Swapping residues in a minibinder against a DUF4158 domain-containing protein

Our target is a DUF4158 domain-containing protein from the Microgenomates group: MLPYFKDFDPITFLNLEGRIDEKSKPLTRVQLTRQIGQYIFFKLAPSLTDDQLDLVLKSQTSSDKFDLVSKYIPNLEERMKEELENFKLEFNINGRY

We start from this minibinder: MTRREFLAAMSKDLKENLVDLIANAGDIFGGDGDDEPSREELKERAAKVYETAEEIREEAKDEESDIEELQEKLEELMRLIFQIFGSLIDS

Structure prediction before any mutation:
């Protein structure tokens, strides 16, 4: 939902370089990037009022959504970095069973 | 869109992303995943994901449903998906 940082590589970020076949890396990046974006927005959404959330969800582009969220949430970039690290922690913890 | 509708839409998106992930698992992880216990566990977790996503969708239709409870179920859904990802990586 929200755009990630430019040039973000989730395979490198999650330490999956040696675990994913080279042919599969482009698709894996798409799937992981989408899942990370959904996770981050889910974690940010409680910081939006119902009216703010409605306006964000009505936006036509990811860029417009990001601009609105950055307006409503102070230090959005820092919050997104925090949630990105939380994703990695939960990914590693829950992947162990 | 209301907050309940957002949570329902997110649960649907997460379920659909999981379908795509499972469909590509052989290509993503080298195709060595013929281990029967690992595949059976994967099926059980996927079924739980579908059940949890359906619960969220149905409860979100009720305007009196507890939004905090819906959020907790969506957090459970995400943990189940992480467990599936871990199974695919470790297989």
């Amino acid at each position: 939902m929200l755009p990630y940082f430019k040039d973000f590589d989730p395979i490198t970020f999650l330490n999956l370089e040696g675990r994913i076949d080279e042919k599969s890396k482009p698709l894996t990046r798409v799937q992981l990037t989408r899942q990370i974006g959904q996770y981050i927005f889910f974690k940010l959404a409680p910081s939006l009022t119902d009216d703010q959330l409605d306006l964000v969800l009505k936006s036509q582009t990811s860029s417009d959504k990001f601009d609105l969220v950055s307006k409503y949430i102070p230090n959005l970039e820092e919050r997104m970095k925090e949630e990105l690290e939380n994703f990695k922690l939960e990914f590693n913890i829950n992947g162990r069973y | 869109m209301t907050r309940r509708e957002f949570l329902a839409a997110m649960s649907k998106d997460l379920k659909e992303n999981l379908v795509d992930l499972i469909a590509n698992a052989g290509d993503i992880f080298g195709g060595d995943g013929d281990d029967e216990p690992s595949r059976e566990e994967l099926k059980e977790r996927a079924a739980k994901v579908y059940e949890t996503a359906e619960e969220i969708r149905e409860e979100a239709k009720d305007e009196e449903s507890d939004i905090e409870e819906l959020q907790e179920k969506l957090e459970e859904l995400m943990r189940l998906i992480f467990q599936i990802f871990g199974s695919l990586i470790d297989s």

Nothing here is measured: every structure and outcome is a computed prediction.

Trial 1. We begin with binder swaps L14->Q and E41->D. L14 grazes target Q38, while E41 has no lasting contact. Predicted affinity class: severely compromised. The variant cannot be placed reliably on the target, so contacts offer no explanation. Perhaps losing the leucine disturbs the binder's own packing.

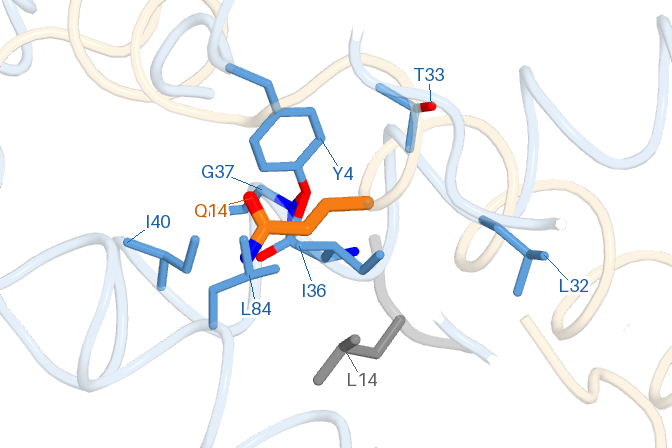
L14->Q is laid onto the earlier pose, with the old side chain gray, the new one orange, and target Y4, L32, T33, I36, G37, I40 and L84 blue. These views use one predicted model apiece and draw its polar contacts as dashes; the text goes by what most predictions agree on, which may be fewer bonds.

Trial 2. Next come E75->Q and F82->Q, in binder helix 3. E75 rests on target F42 and pairs with K43; F82 sits among target Y39, F87, E90, F91 and N94. The variant is predicted to outperform the start, and both swaps carry forward. Q75 keeps F42 and hydrogen-bonds to target K43 and E90, while Q82 keeps F91 and hydrogen-bonds to N94. Amides may suit this partly polar surface, though we cannot separate their effects.

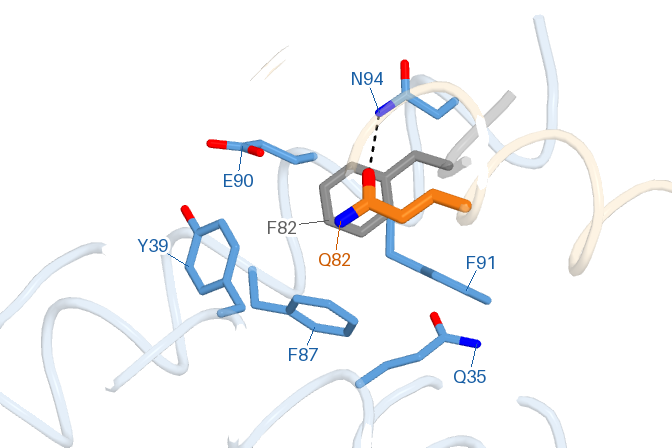
F82->Q is shown with target Q35, Y39, F87, E90, F91 and N94.

Trial 3. In helix 1 we try F6->W and N24->M. F6 lies against target F41, A45, L53 and L57; N24 currently has no stable partner. The computed verdict is a gain, and we keep both. W6 holds the same patch and adds target F42, while M24 reaches target L27. Extra nonpolar contact at either site could be responsible.

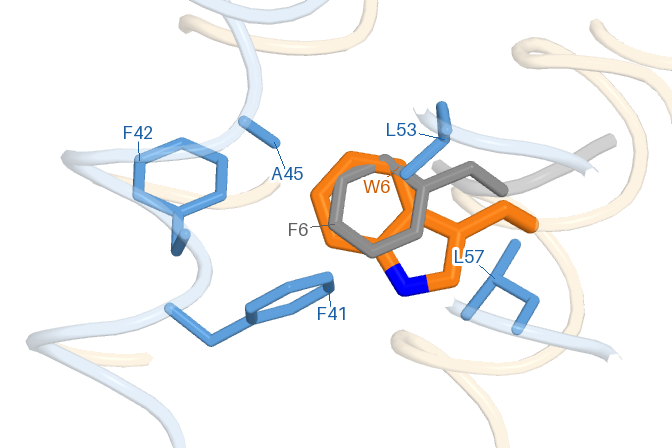
F6->W is shown with target F41, F42, A45, L53 and L57.

Trial 4. Now take R3->K, E41->D and I81->A. Binder R3 hydrogen-bonds to the target backbone at A45 and L48, forms a salt bridge with D50 and leans on L53. E41 and I81 only brush target Y97 and Q35, respectively. Predicted affinity falls sharply. K3 keeps the salt bridge but loses the backbone bonds, D41 has no steady partner, and A81 still brushes Q35. Charge alone may not replace arginine's branched hydrogen-bond donor, although the other swaps could contribute.

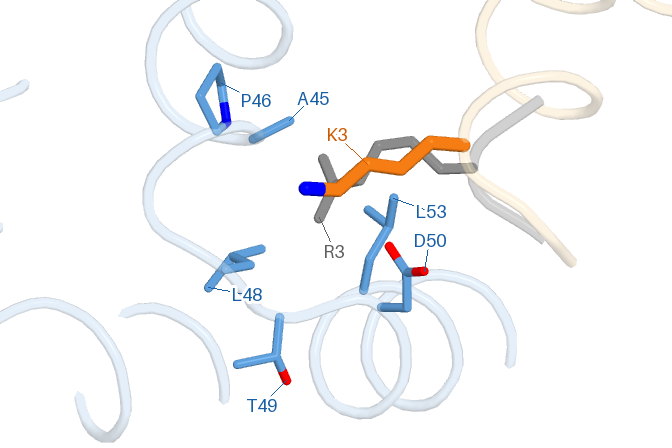
R3->K is shown with target A45, L48, D50 and L53.

Trial 5. Here the swaps are R3->W and I81->H, replacing the arginine held at target A45, L48 and D50 and the isoleucine beside target Q35. In the prediction, this variant performs far worse than the best design so far. W3 lies on target A45 and L53 without the polar bonds, and H81 hydrogen-bonds to Q35. Bulk seems a poor substitute for the arginine's network, but histidine may also carry a cost.

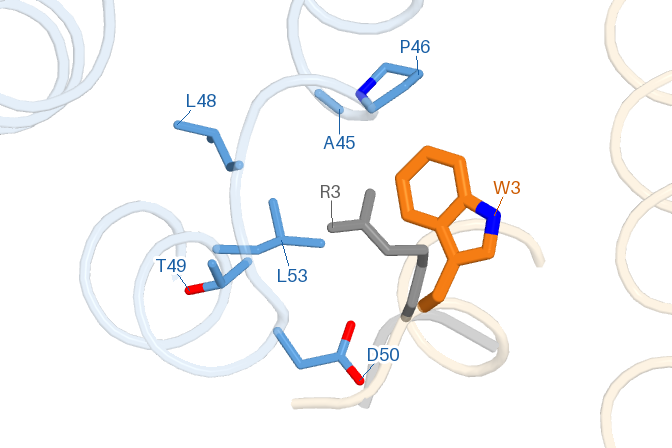
R3->W appears beside target A45, L48, D50 and L53.

Trial 6. We combine R3->E, D20->E and Q83->K. R3 pairs with target D50, D20 pairs with target R34, and Q83 rests on target N94. Modelled verdict: a large loss. E20 and K83 preserve their predecessors' contacts, but E3 brings a negative charge close to D50. Repulsion, together with the missing backbone bonds, is the likely cause.

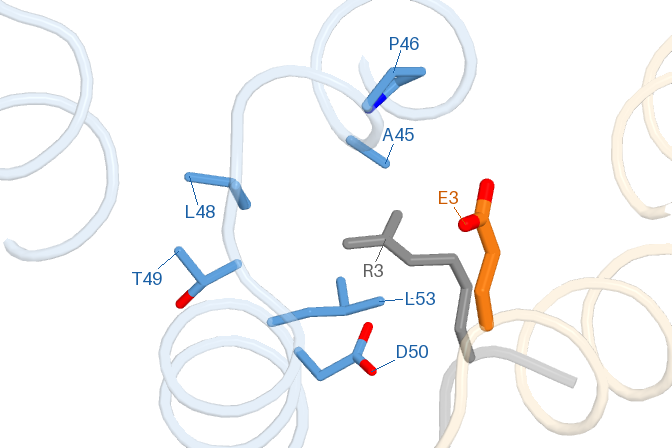
R3->E is drawn with target A45, L48, D50 and L53.

Trial 7. Helix 3 receives L74->F, Q83->D and F85->L. On the target, L74 touches F42, Q83 touches N94, and F85 touches T28, L32 and F91. Expected affinity class: compromised. F74 stays on F42, D83 only skims N94 and G95, and L85 settles against target Q31, L32 and Q35. Binder M10 loses target F42, so crowding by F74 is one possible reason; the looser contact at 83 is another.

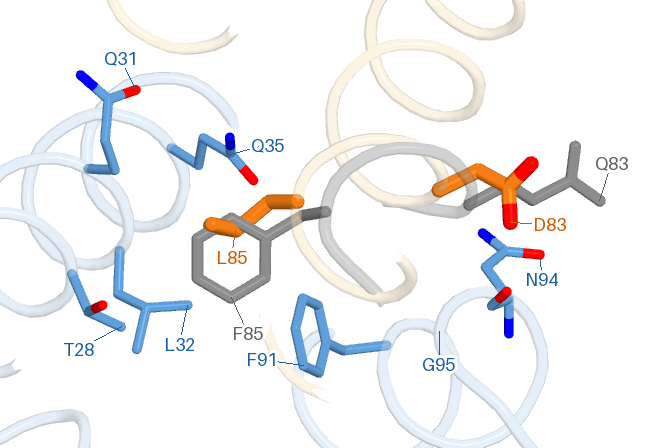
F85->L and Q83->D are shown with target T28, Q31, L32, Q35, F91, N94 and G95.

Trial 8. Consider D13->E, F85->L and G86->Q. D13 grazes target Q38, F85 lies on target T28, L32 and F91, and G86 grazes target G95. The variant is predicted to do better than the best design so far, and all three swaps carry forward. E13 remains peripheral, and L85 again meets target Q31, L32 and Q35. Q86 hydrogen-bonds to the target backbone at F91 and G95 and rests against F91 and N94. Those bonds may help, as may replacing a flexible glycine in a helix, but no swap is isolated.

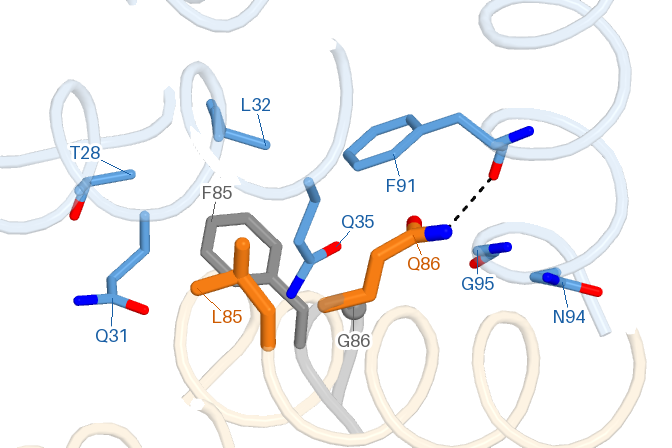
F85->L and G86->Q are shown with target T28, Q31, L32, Q35, F91, N94 and G95.

Trial 9. Next are R3->S, D20->N and L21->Y. R3 holds target A45, L48 and D50, D20 pairs with target R34, and L21 touches target Q31. The predicted verdict is a heavy loss. S3 hydrogen-bonds to D50, N20 to Q31, and Y21 to target Q35. Serine is probably too short to reproduce the arginine's network, and the lost charge at 20 may matter too.

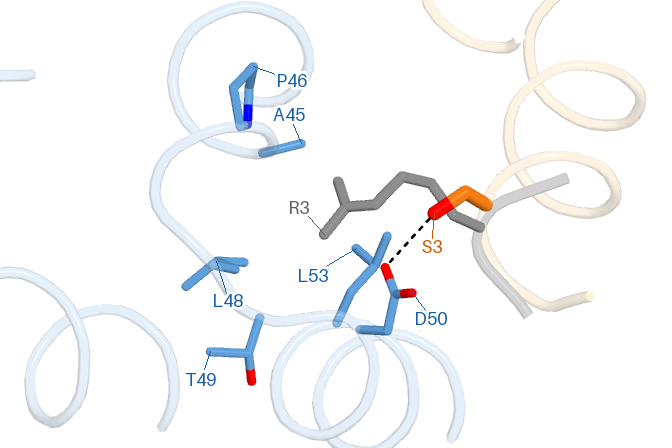
R3->S appears with target A45, L48, D50 and L53.

Trial 10. We try L7->T and I81->Q, where L7 lightly touches target F42 and I81 now sits against target Q35. Computed affinity is strongly compromised. T7 has no lasting contact, Q81 keeps Q35 and hydrogen-bonds to target Q38, and binder M1 lets go of target D54 and L57. Both swaps put polar groups in place of hydrocarbon, which may unsettle how the binder's helices pack.

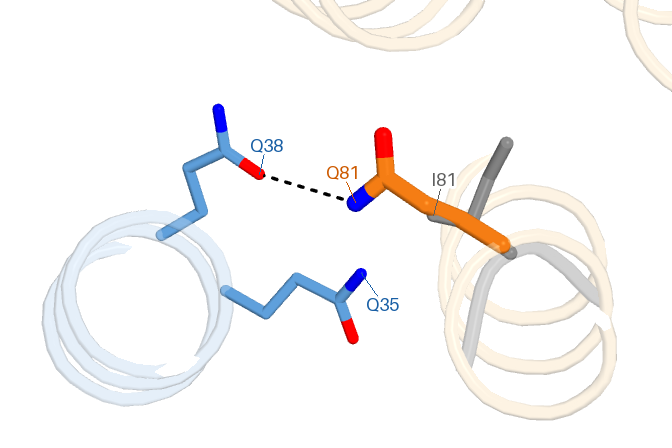
I81->Q is shown with target Q35 and Q38.

Trial 11. The swaps E16->S and D90->M replace residues that form salt bridges with target R34 and R19, respectively. The modelled variant performs on par with the best design so far, which we retain. S16 just reaches R34, and M90 lies along R19. Neither bridge appears essential, perhaps because water competes for exposed charges.

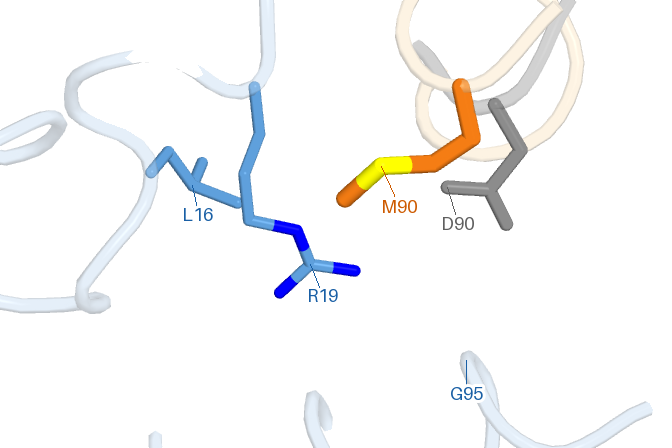
D90->M is shown with target L16, R19 and G95.

Trial 12. Now come L85->E and D90->I. L85 contacts target Q31, L32 and Q35, and D90 pairs with target R19. Computed verdict: neutral, so neither is kept. E85 hydrogen-bonds to Q35, while I90 nestles against target L16, R19 and F91. Packing gained at 90 may offset packing lost at 85, or both positions may simply be tolerant.

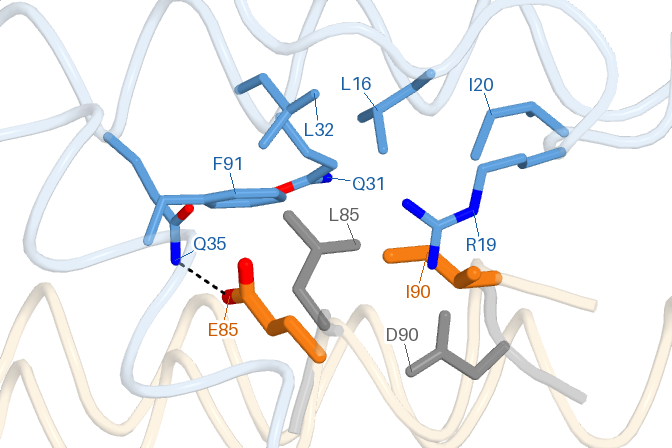
D90->I and L85->E appear with target L16, R19, I20, Q31, L32, Q35 and F91.

Trial 13. We turn to E13->K, N17->T and L74->K. E13 skims target R34 and Q38, N17 hydrogen-bonds to both, and L74 rests on target F42. Predicted affinity drops steeply. No dependable bound arrangement emerges, so we have no new contacts to read. Plausible causes include a positive charge near R34, another against the F42 ring, and the loss of the asparagine's bonds.

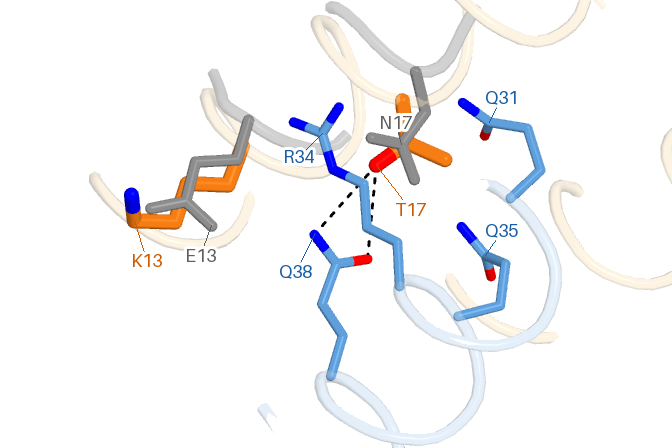
N17->T and E13->K are drawn with target Q31, R34, Q35 and Q38.

Trial 14. Helix 1 takes L7->F, M10->F and L21->S. On the target, L7 brushes F42, M10 lies on Q38 and F42, and L21 meets Q31. This variant is expected to perform much worse than the best design so far. F7 finds no steady partner, F10 keeps the methionine's partners, and S21 hydrogen-bonds to Q31. Binder D20, I81 and L85 all lose contacts, suggesting that the changed side-chain sizes shift how both helices sit.

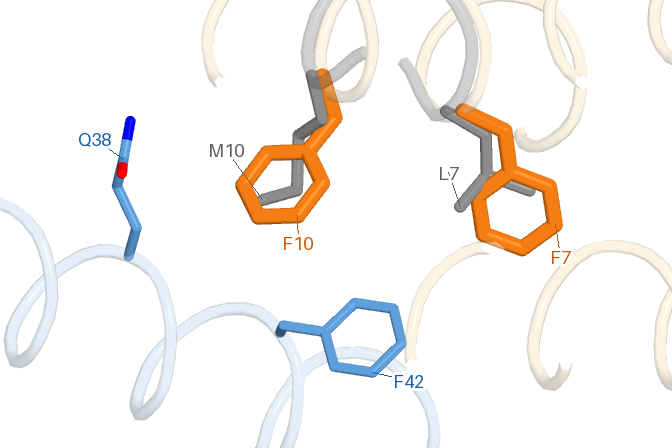
M10->F and L7->F are shown with target Q38 and F42.

Trial 15. Here we have E13->L and N17->D. E13 lightly touches target R34 and Q38, the residues to which N17 hydrogen-bonds. The modelled verdict is a loss. L13 grazes Q38, while D17 forms a salt bridge with R34 and hydrogen-bonds to target Q35 and Q38. That looks favorable locally, but binder M10 loses target F42, and binder Q86 loses its bond to the target backbone at F91. These distant changes may outweigh the new bridge.

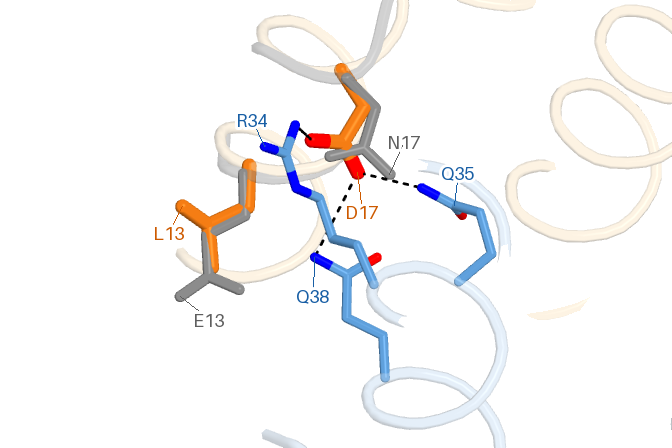
N17->D and E13->L are shown with target R34, Q35 and Q38.

Trial 16. We make E16->A and Q86->I. E16 pairs with target R34, and Q86 bonds to the target backbone at F91 and G95. Predicted affinity class: essentially unaltered, and the swaps are not kept. A16 only brushes R34, while I86 lies against target F91, N94 and G95. Nonpolar contact at 86 may stand in for the hydrogen bonds, and the bridge from 16 again looks dispensable.

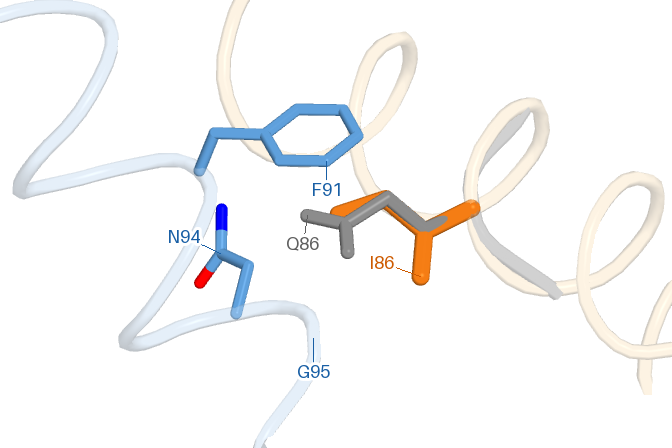
Q86->I is shown with target F91, N94 and G95.

The best design overall comes from trial 8 and is predicted to be far better than the start. It carries F6->W, D13->E, N24->M, E75->Q, F82->Q, F85->L and G86->Q: MTRREWLAAMSKELKENLVDLIAMAGDIFGGDGDDEPSREELKERAAKVYETAEEIREEAKDEESDIEELQEKLQELMRLIQQILQSLIDS

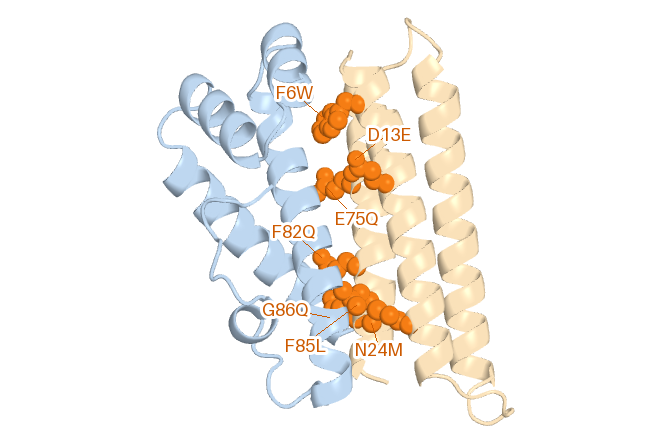
The final complex has the target in pale blue and the binder in pale orange, with side chains that differ from the start as orange spheres.

So what does this target want? Swaps always come in groups here, so each preference is an inference. On binder helix 1, the predictions favor arginine at 3, reaching both target D50 and the nearby backbone, and a large aromatic at 6 for the hydrophobic patch around target F41, F42 and L53. They favor asparagine at 17 for target R34 and Q38, and nonpolar M10, L74 and M78 from the binder around target F42.

On helix 3, they favor glutamines at 75 and 82, isoleucine at 81, and glutamine or isoleucine at 86 against target F91 and N94. Leucine at 85 appears in both a gain and a loss, so its own value is uncertain. Binder positions 16 and 90 seem able to give up their charges.

The predictions argue against replacing binder R3 or I81, since every variant that does so fares far worse. They also discourage combinations that put polar residues at binder L7, L14, L21 or L74, or phenylalanine at 7, 10 or 74. They favor preserving the arginine's network and the nonpolar packing over adding a hydrogen bond or salt bridge at their expense.